# A minibinder against the helical face of a Rickettsia RelE/ParE family toxin

The binder covered a largely helical surface on its target, a type II toxin-antitoxin system RelE/ParE family toxin from an unclassified Rickettsia. Nonpolar side chains lay there among charged and polar ones. All structures and binding outcomes were computed rather than measured, and experiments might show otherwise.

Target sequence: MVYKTKWEDKADADLSNISPDIALKIYNKVENYLTSMPQKLGKPLIGKYKGLYRYRYGDYRILYEIDLENNLLIINKIGHRSNIY

Starting 72-residue minibinder: NKKFEEAVKIISEAEKLIEELERKRGEEAAKSFKSSALKIVQKVVEKGLKGVIDDVISTAENLVEELKKALQ

This is the structural model for those sequences.
Amino acid sequence: MVYKTKWEDKADADLSNISPDIALKIYNKVENYLTSMPQKLGKPLIGKYKGLYRYRYGDYRILYEIDLENNLLIINKIGHRSNIY
Amino acid sequence: NKKFEEAVKIISEAEKLIEELERKRGEEAAKSFKSSALKIVQKVVEKGLKGVIDDVISTAENLVEELKKALQ
Repeated sequence: MVYKTKWEDKADADLSNISPDIALKIYNKVENYLTSMPQKLGKPLIGKYKGLYRYRYGDYRILYEIDLENNLLIINKIGHRSNIY
Repeated sequence: NKKFEEAVKIISEAEKLIEELERKRGEEAAKSFKSSALKIVQKVVEKGLKGVIDDVISTAENLVEELKKALQ
């Protein structure tokens, strides 16, 4: 069973601040790979970001949460590893 | 998939041409082209890649052609 995605406004804005070809690669990786096993493929975060997961794509990080009841992958934030947190 | 890879390659080419245009003719000359490239990403996020992949490729190809004309 593959999760459906919901892109929060912040994540949409983040994609618009990344070069378009990289943004499309990230979008495709989320939609067609991360959705298959988001609990396994990402790392659960602790502390301030408890409840979120992180997925690494090259120098970029995708922060997301998983809504198991609604089978949703909720994309919160995308950024370069140097300034994502 | 082949269409996605094609789209990424064409968009990457458009980005290189936009950088060249900005370098040769300044930021204002490149501005509308930058906006067009960003709109491709926005459309994909709104409508999903499968639903718009052919439109993305066509739009990116037209963008490259217009950039080449602007650089001549």

On the binder's first helix, Phe4, Val8, Ile11, Ser12 and Glu15 lay along the target from Pro20 to Asn28. On its second, Leu38, Val41, Val44 and Val45 together met target Ser16, Pro20, Ala23, Leu24 and Tyr27. Each round mutated the working design, the best binder up to that point.

## The two contact helices

Round 1 introduced p.Phe4Leu + p.Leu38Val + p.Gly48Asn. Phe4 had rested against target Leu24, Lys25 and Asn28, Leu38 had met target Ser16, and Gly48 had grazed target Tyr27. The variant was predicted to bind far worse. It could not be placed reliably on the target, perhaps because two contact side chains shrank, although no single mutation could be blamed.

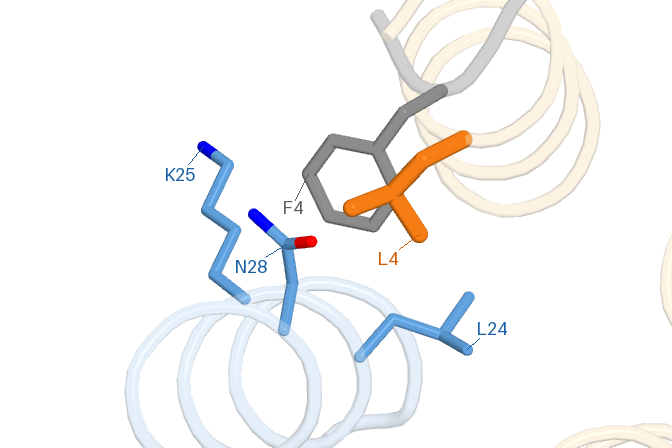
The p.Phe4Leu site, with the old side chain gray, the new one orange, and target Leu24, Lys25 and Asn28 blue. Dashes in these pictures mark polar contacts in a single prediction; the discussion ignores those that don't recur across predictions.

Round 2 introduced p.Ile11Leu + p.Glu15Gly. Ile11 had touched target Pro20, Asp21 and Leu24. Glu15 had touched the first two, hydrogen-bonding to the Asp21 backbone while lying near its negative charge. Against the working design, predicted binding was superior, and both mutations were kept.

Leu11 retained the same partners, while Gly15 only brushed target Ser19 and Pro20. The binder shifted: Lys34 formed a hydrogen bond to target Asn17, Ala37 met target Pro20, and Leu38 reached target Asp12. Losses included the hydrogen bond from Ser12 to target Asp21. Relief of charge repulsion plausibly helped, but could not be separated from the change at position 11.

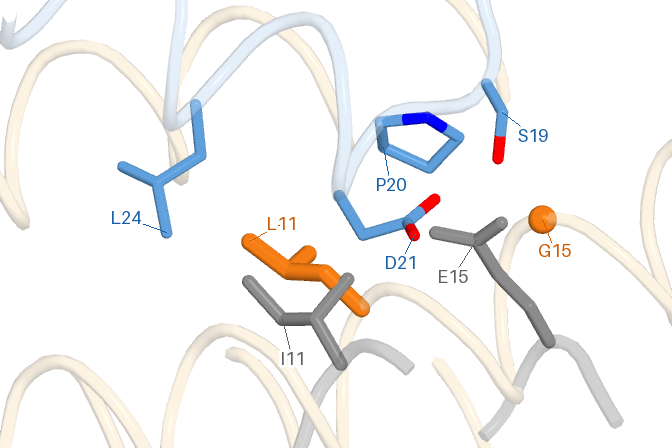
The p.Ile11Leu + p.Glu15Gly sites with target Ser19, Pro20, Asp21 and Leu24.

Round 3 tested p.Leu11Ile + p.Ser12Glu. Both old residues had contacted target Asp21, and Leu11 also Pro20 and Leu24. Predicted binding moved sharply downward. Ile11 missed target Leu24, Glu12 placed a negative charge beside target Asp21, and the binder shifted, breaking the Lys34 hydrogen bond. Renewed repulsion and poorer packing may both have contributed.

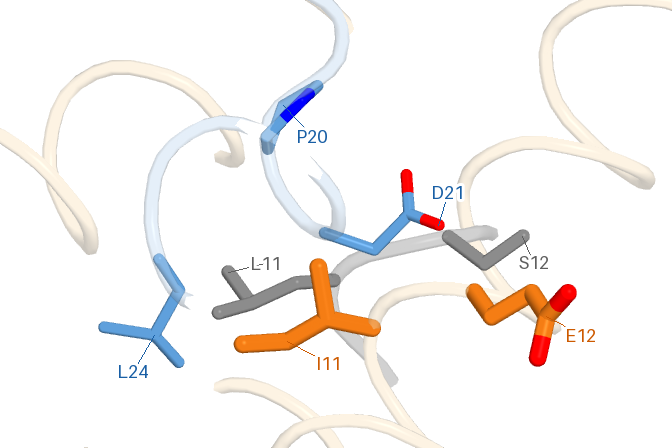
The p.Leu11Ile + p.Ser12Glu sites with target Pro20, Asp21 and Leu24.

In round 4, p.Lys34Ile replaced the hydrogen-bond partner of target Asn17. This variant was expected to bind much more weakly. Ile34 made no lasting contact, and in the shifted pose Leu38 left target Asp12 and Leu15. The bond, which an isoleucine side chain cannot form, probably helped position the second helix.

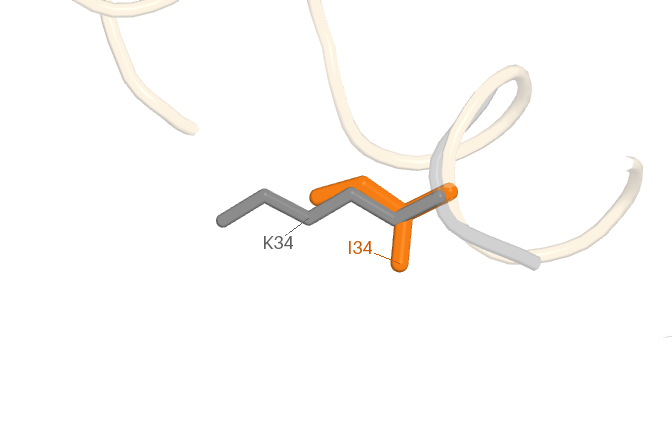
The p.Lys34Ile site, with the old binder overlaid on the new pose.

## The patch around target Leu24 and Tyr27

Round 5 made p.Val8Tyr, where valine had leaned on target Lys25. Modelled binding was far inferior to that of the working design. Tyr8 touched target Leu24 and Lys25, but Phe4 and Leu11 both lost Leu24, and Phe4 also lost target Asn28. The large ring apparently crowded out its neighbours.

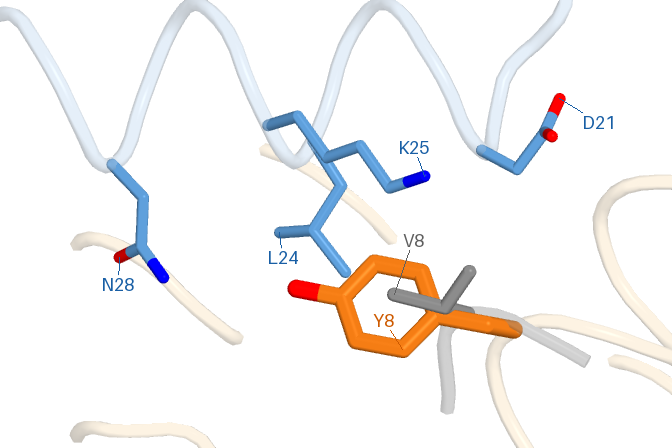
The p.Val8Tyr site with target Asp21, Leu24, Lys25 and Asn28.

Round 6 combined p.Ala7Met + p.Leu38Ile + p.Leu49Val. Ala7 had skimmed target Leu24, Leu38 had covered target Asp12, Leu15 and Ser16, and Leu49 had met target Asn32. Computed binding fell steeply. Met7 added no appreciable contact, Ile38 lost target Asp12, and Val49 had no steady partner. Branching near the backbone may have limited the reach of Ile38, though its effect was not isolated.

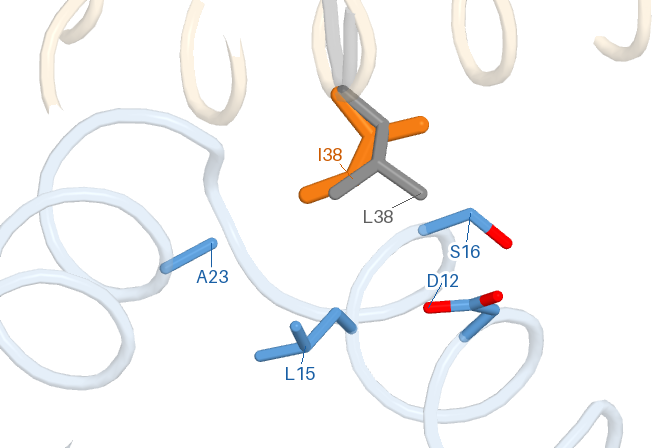
The p.Leu38Ile site with target Asp12, Leu15, Ser16 and Ala23.

Round 7 introduced p.Phe4Ala + p.Lys34Glu + p.Val45Arg. Phe4 had contacted target Leu24 and Asn28, Lys34 target Asn17, and Val45 target Tyr27, Asn28 and Glu31. The prediction was for far weaker binding. No dependable pose emerged. Removing a ring, reversing a charge and putting a long charged residue in a valine's place could each have been disruptive.

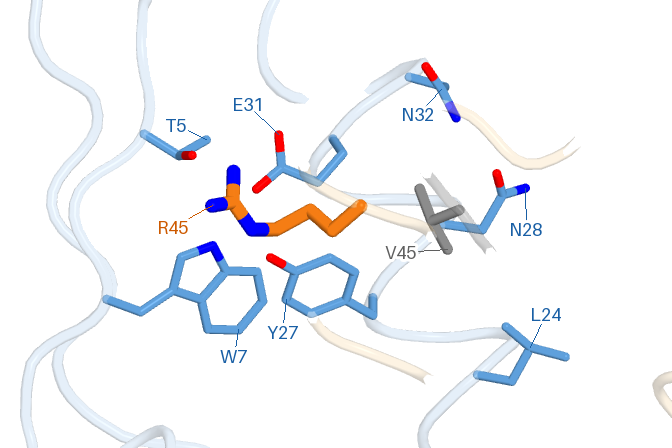
The p.Val45Arg site, overlaid on the earlier pose, with target residues including Tyr27, Asn28 and Glu31.

Round 8 tested p.Val8Ile + p.Gly15Leu + p.Leu49Gln. Val8 had met target Lys25, Gly15 had scarcely reached target Ser19 and Pro20, and Leu49 had touched target Asn32. Beside the working design, the variant was far inferior in predicted binding. It docked differently, with Ile8 on target Glu31, Leu15 on target Leu24, Tyr27 and Asn28, and Gln49 disengaged. Added bulk on the first helix may have prevented the earlier fit.

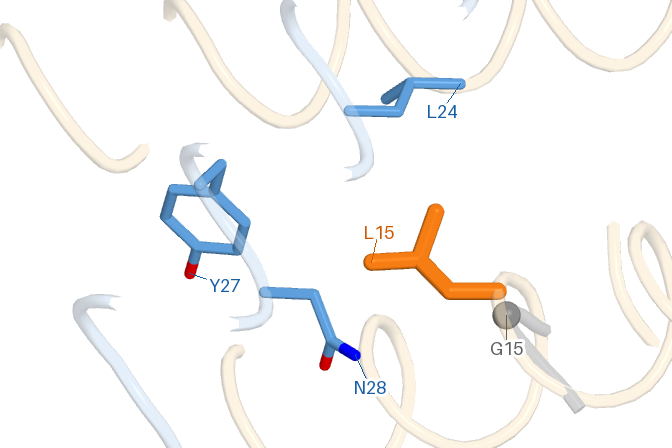
The p.Gly15Leu site with target Leu24, Tyr27 and Asn28, the old binder overlaid on the new pose.

Round 9 paired p.Gln42Asn + p.Leu49Phe, at residues that had touched target Tyr27 and Asn32, respectively. Expected binding dropped sharply. Asn42 had no stable contact, Phe49 met target Leu24, and Lys34 and Leu38 lost their hold on target Asn17, Asp12 and Leu15. Either the shorter amide or the new ring could have displaced the second helix.

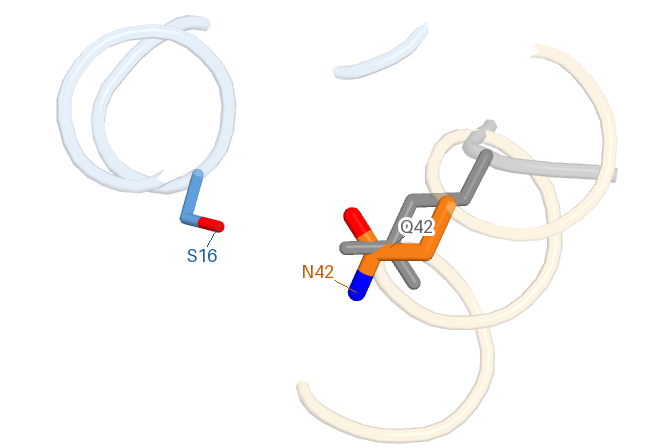
The p.Gln42Asn site with target Ser16, the old binder overlaid on the new pose.

Round 10 isolated p.Phe4Leu, replacing the ring that lay against target Leu24 and Asn28. The variant was predicted to bind much worse. Leu4 kept both partners, so the contacts did not explain the loss, though the broader aromatic surface may have mattered.

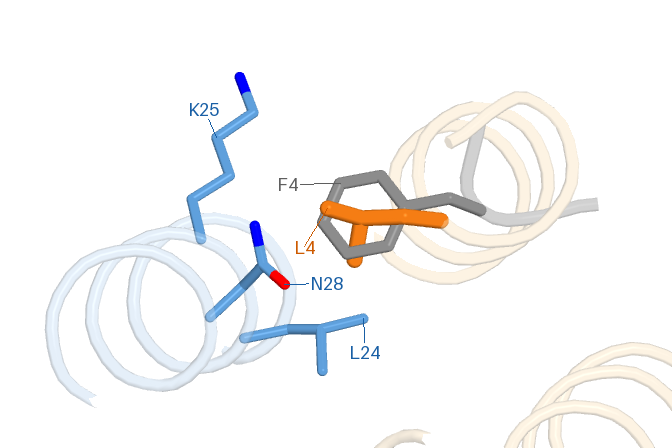
The p.Phe4Leu site with target Leu24, Lys25 and Asn28.

Round 11 tried p.Phe4Leu + p.Ala37Arg, changing that same ring and the alanine on target Pro20. Computed binding was greatly inferior to the working design's. The binder adopted another pose, with Leu4 on target Tyr27, Asn28 and Glu31, and Arg37 in a salt bridge with target Asp21. The charge pair apparently could not compensate for the rearranged packing.

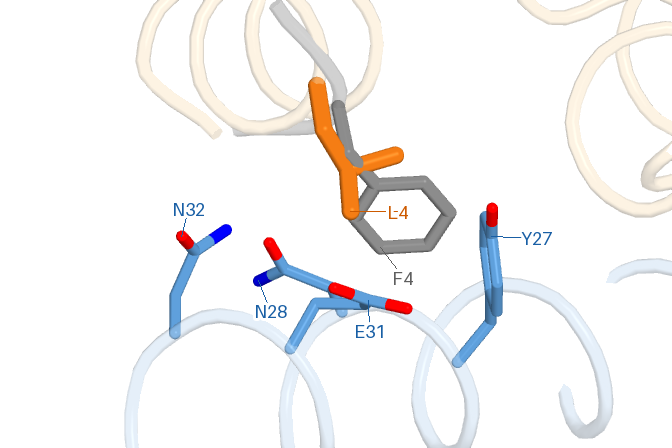
The p.Phe4Leu site with target Tyr27, Asn28, Glu31 and Asn32, the old binder overlaid on the new pose.

## The span from target Asp12 to Asn32

In round 12, p.Gln42Leu replaced the glutamine resting on target Tyr27. Modelled binding turned steeply downward. Leu42 lay against target Asp12, while Leu38 lost target Asp12 and Leu15 and the Lys34 hydrogen bond disappeared. A nonpolar side chain here probably suited the acid poorly and competed with Leu38.

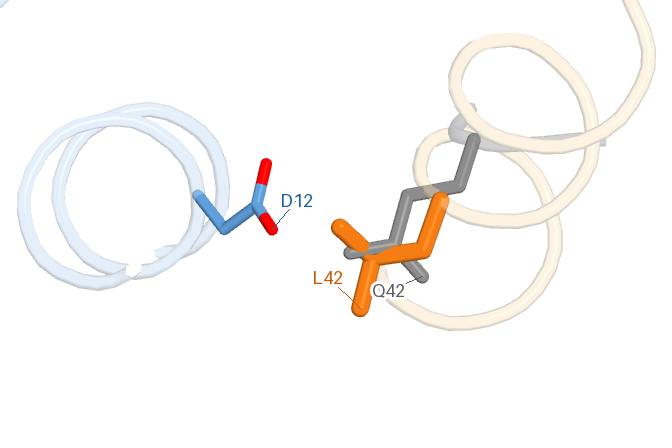
The p.Gln42Leu site with target Asp12, the old binder overlaid on the new pose.

Round 13 introduced p.Val8His + p.Val45Phe. Val8 had touched target Lys25, and Val45 target Tyr27, Asn28 and Glu31. The variant was expected to bind far less well. Its placement was too uncertain to assign contacts, but rings may have been too large for one or both valine sites.

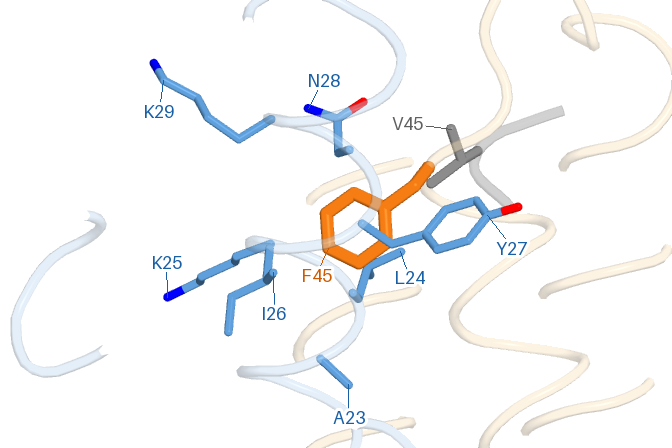
The p.Val45Phe site, overlaid on the earlier pose, with target Ala23 through Lys29.

Round 14 made p.Gln42Lys, again replacing the glutamine on target Tyr27. Compared with the working design, predicted binding was superior, and the mutation was carried forward. Lys42 preserved that contact and added a salt bridge to target Asp12. Unlike asparagine or leucine, lysine offered both a long chain for packing and a positive tip, which likely explained the gain.

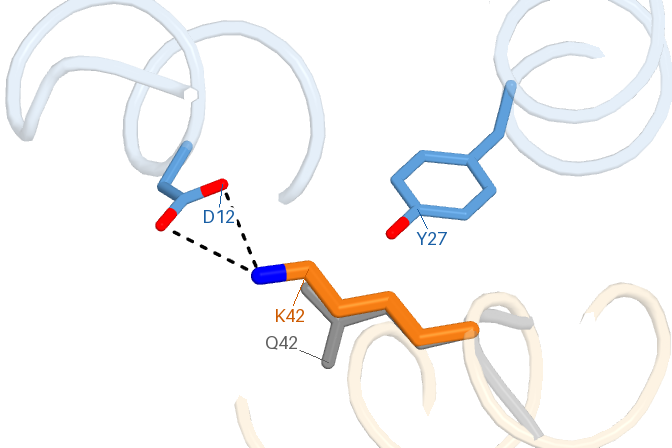
The p.Gln42Lys site with target Asp12 and Tyr27.

Round 15 combined p.Ser12Gly + p.Leu49Pro + p.Ile53Leu. Ser12 had touched target Asp21 and Leu49 target Asn32, while Ile53, on the third helix, had no consistent target partner. Predicted binding moved upward, and all three mutations were kept. Gly12 only grazed target Asp21, and neither Pro49 nor Leu53 engaged the target steadily. The contacts did not account for the improvement, and no one mutation could be credited.

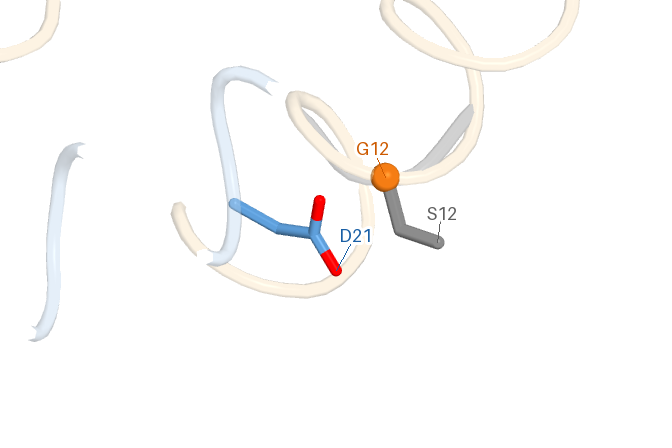
The p.Ser12Gly site with target Asp21.

Round 16 tested p.Leu38Phe, where leucine had covered target Asp12, Leu15 and Ser16. The variant was predicted to bind worse. Phe38 kept those partners and reached target Tyr27, but the salt bridge from Lys42 to target Asp12 was lost. The ring probably intruded on the lysine's space.

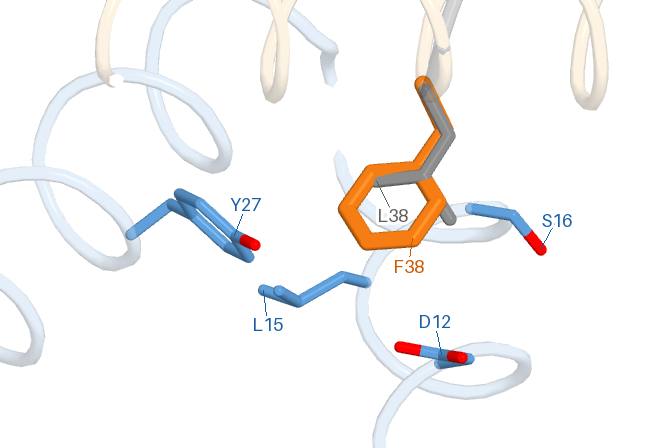
The p.Leu38Phe site with target Asp12, Leu15, Ser16 and Tyr27.

## The interface as a whole

The best design came from round 15 and carried p.Ile11Leu + p.Ser12Gly + p.Glu15Gly + p.Gln42Lys + p.Leu49Pro + p.Ile53Leu. It was predicted to bind far better than the starting design, through a confidently modelled interface.

Final sequence: NKKFEEAVKILGEAGKLIEELERKRGEEAAKSFKSSALKIVKKVVEKGPKGVLDDVISTAENLVEELKKALQ

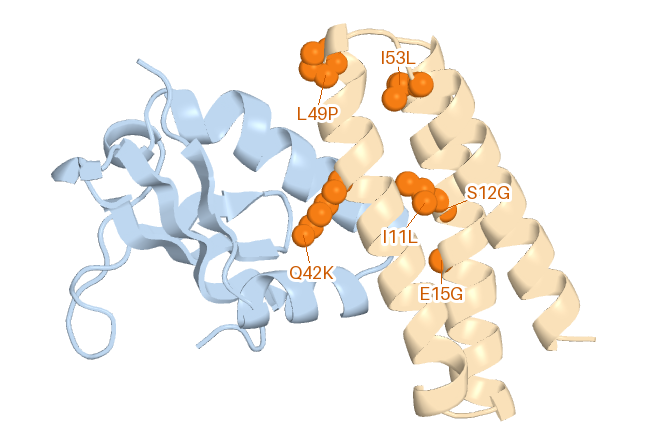
The whole final complex, with the target pale blue, the binder pale orange, and side chains that differ from the start as orange spheres.

The predictions favored closely fitted nonpolar residues over target Pro20, Leu24, Tyr27 and their neighbours. On the binder, this meant aromatic Phe4, leucines at 11 and 38, small Ala37, and valines at 8, 41, 44 and 45. Single mutations supported the choices at 4, 8 and 38, whereas 11, 37 and 45 were changed only in combination, and 41 and 44 were never varied. Two binder lysines were also favored: Lys34 for a hydrogen bond to target Asn17, and Lys42 for a salt bridge to target Asp12.

The predictions argued against tyrosine at binder position 8, phenylalanine at 38, leucine at 4, and nonpolar residues at 34 or 42. Less directly, they favored glycine over acidic residues at 12 and 15, near target Asp21. A new contact was generally not enough to improve predicted binding when it displaced the established packing or either lysine interaction.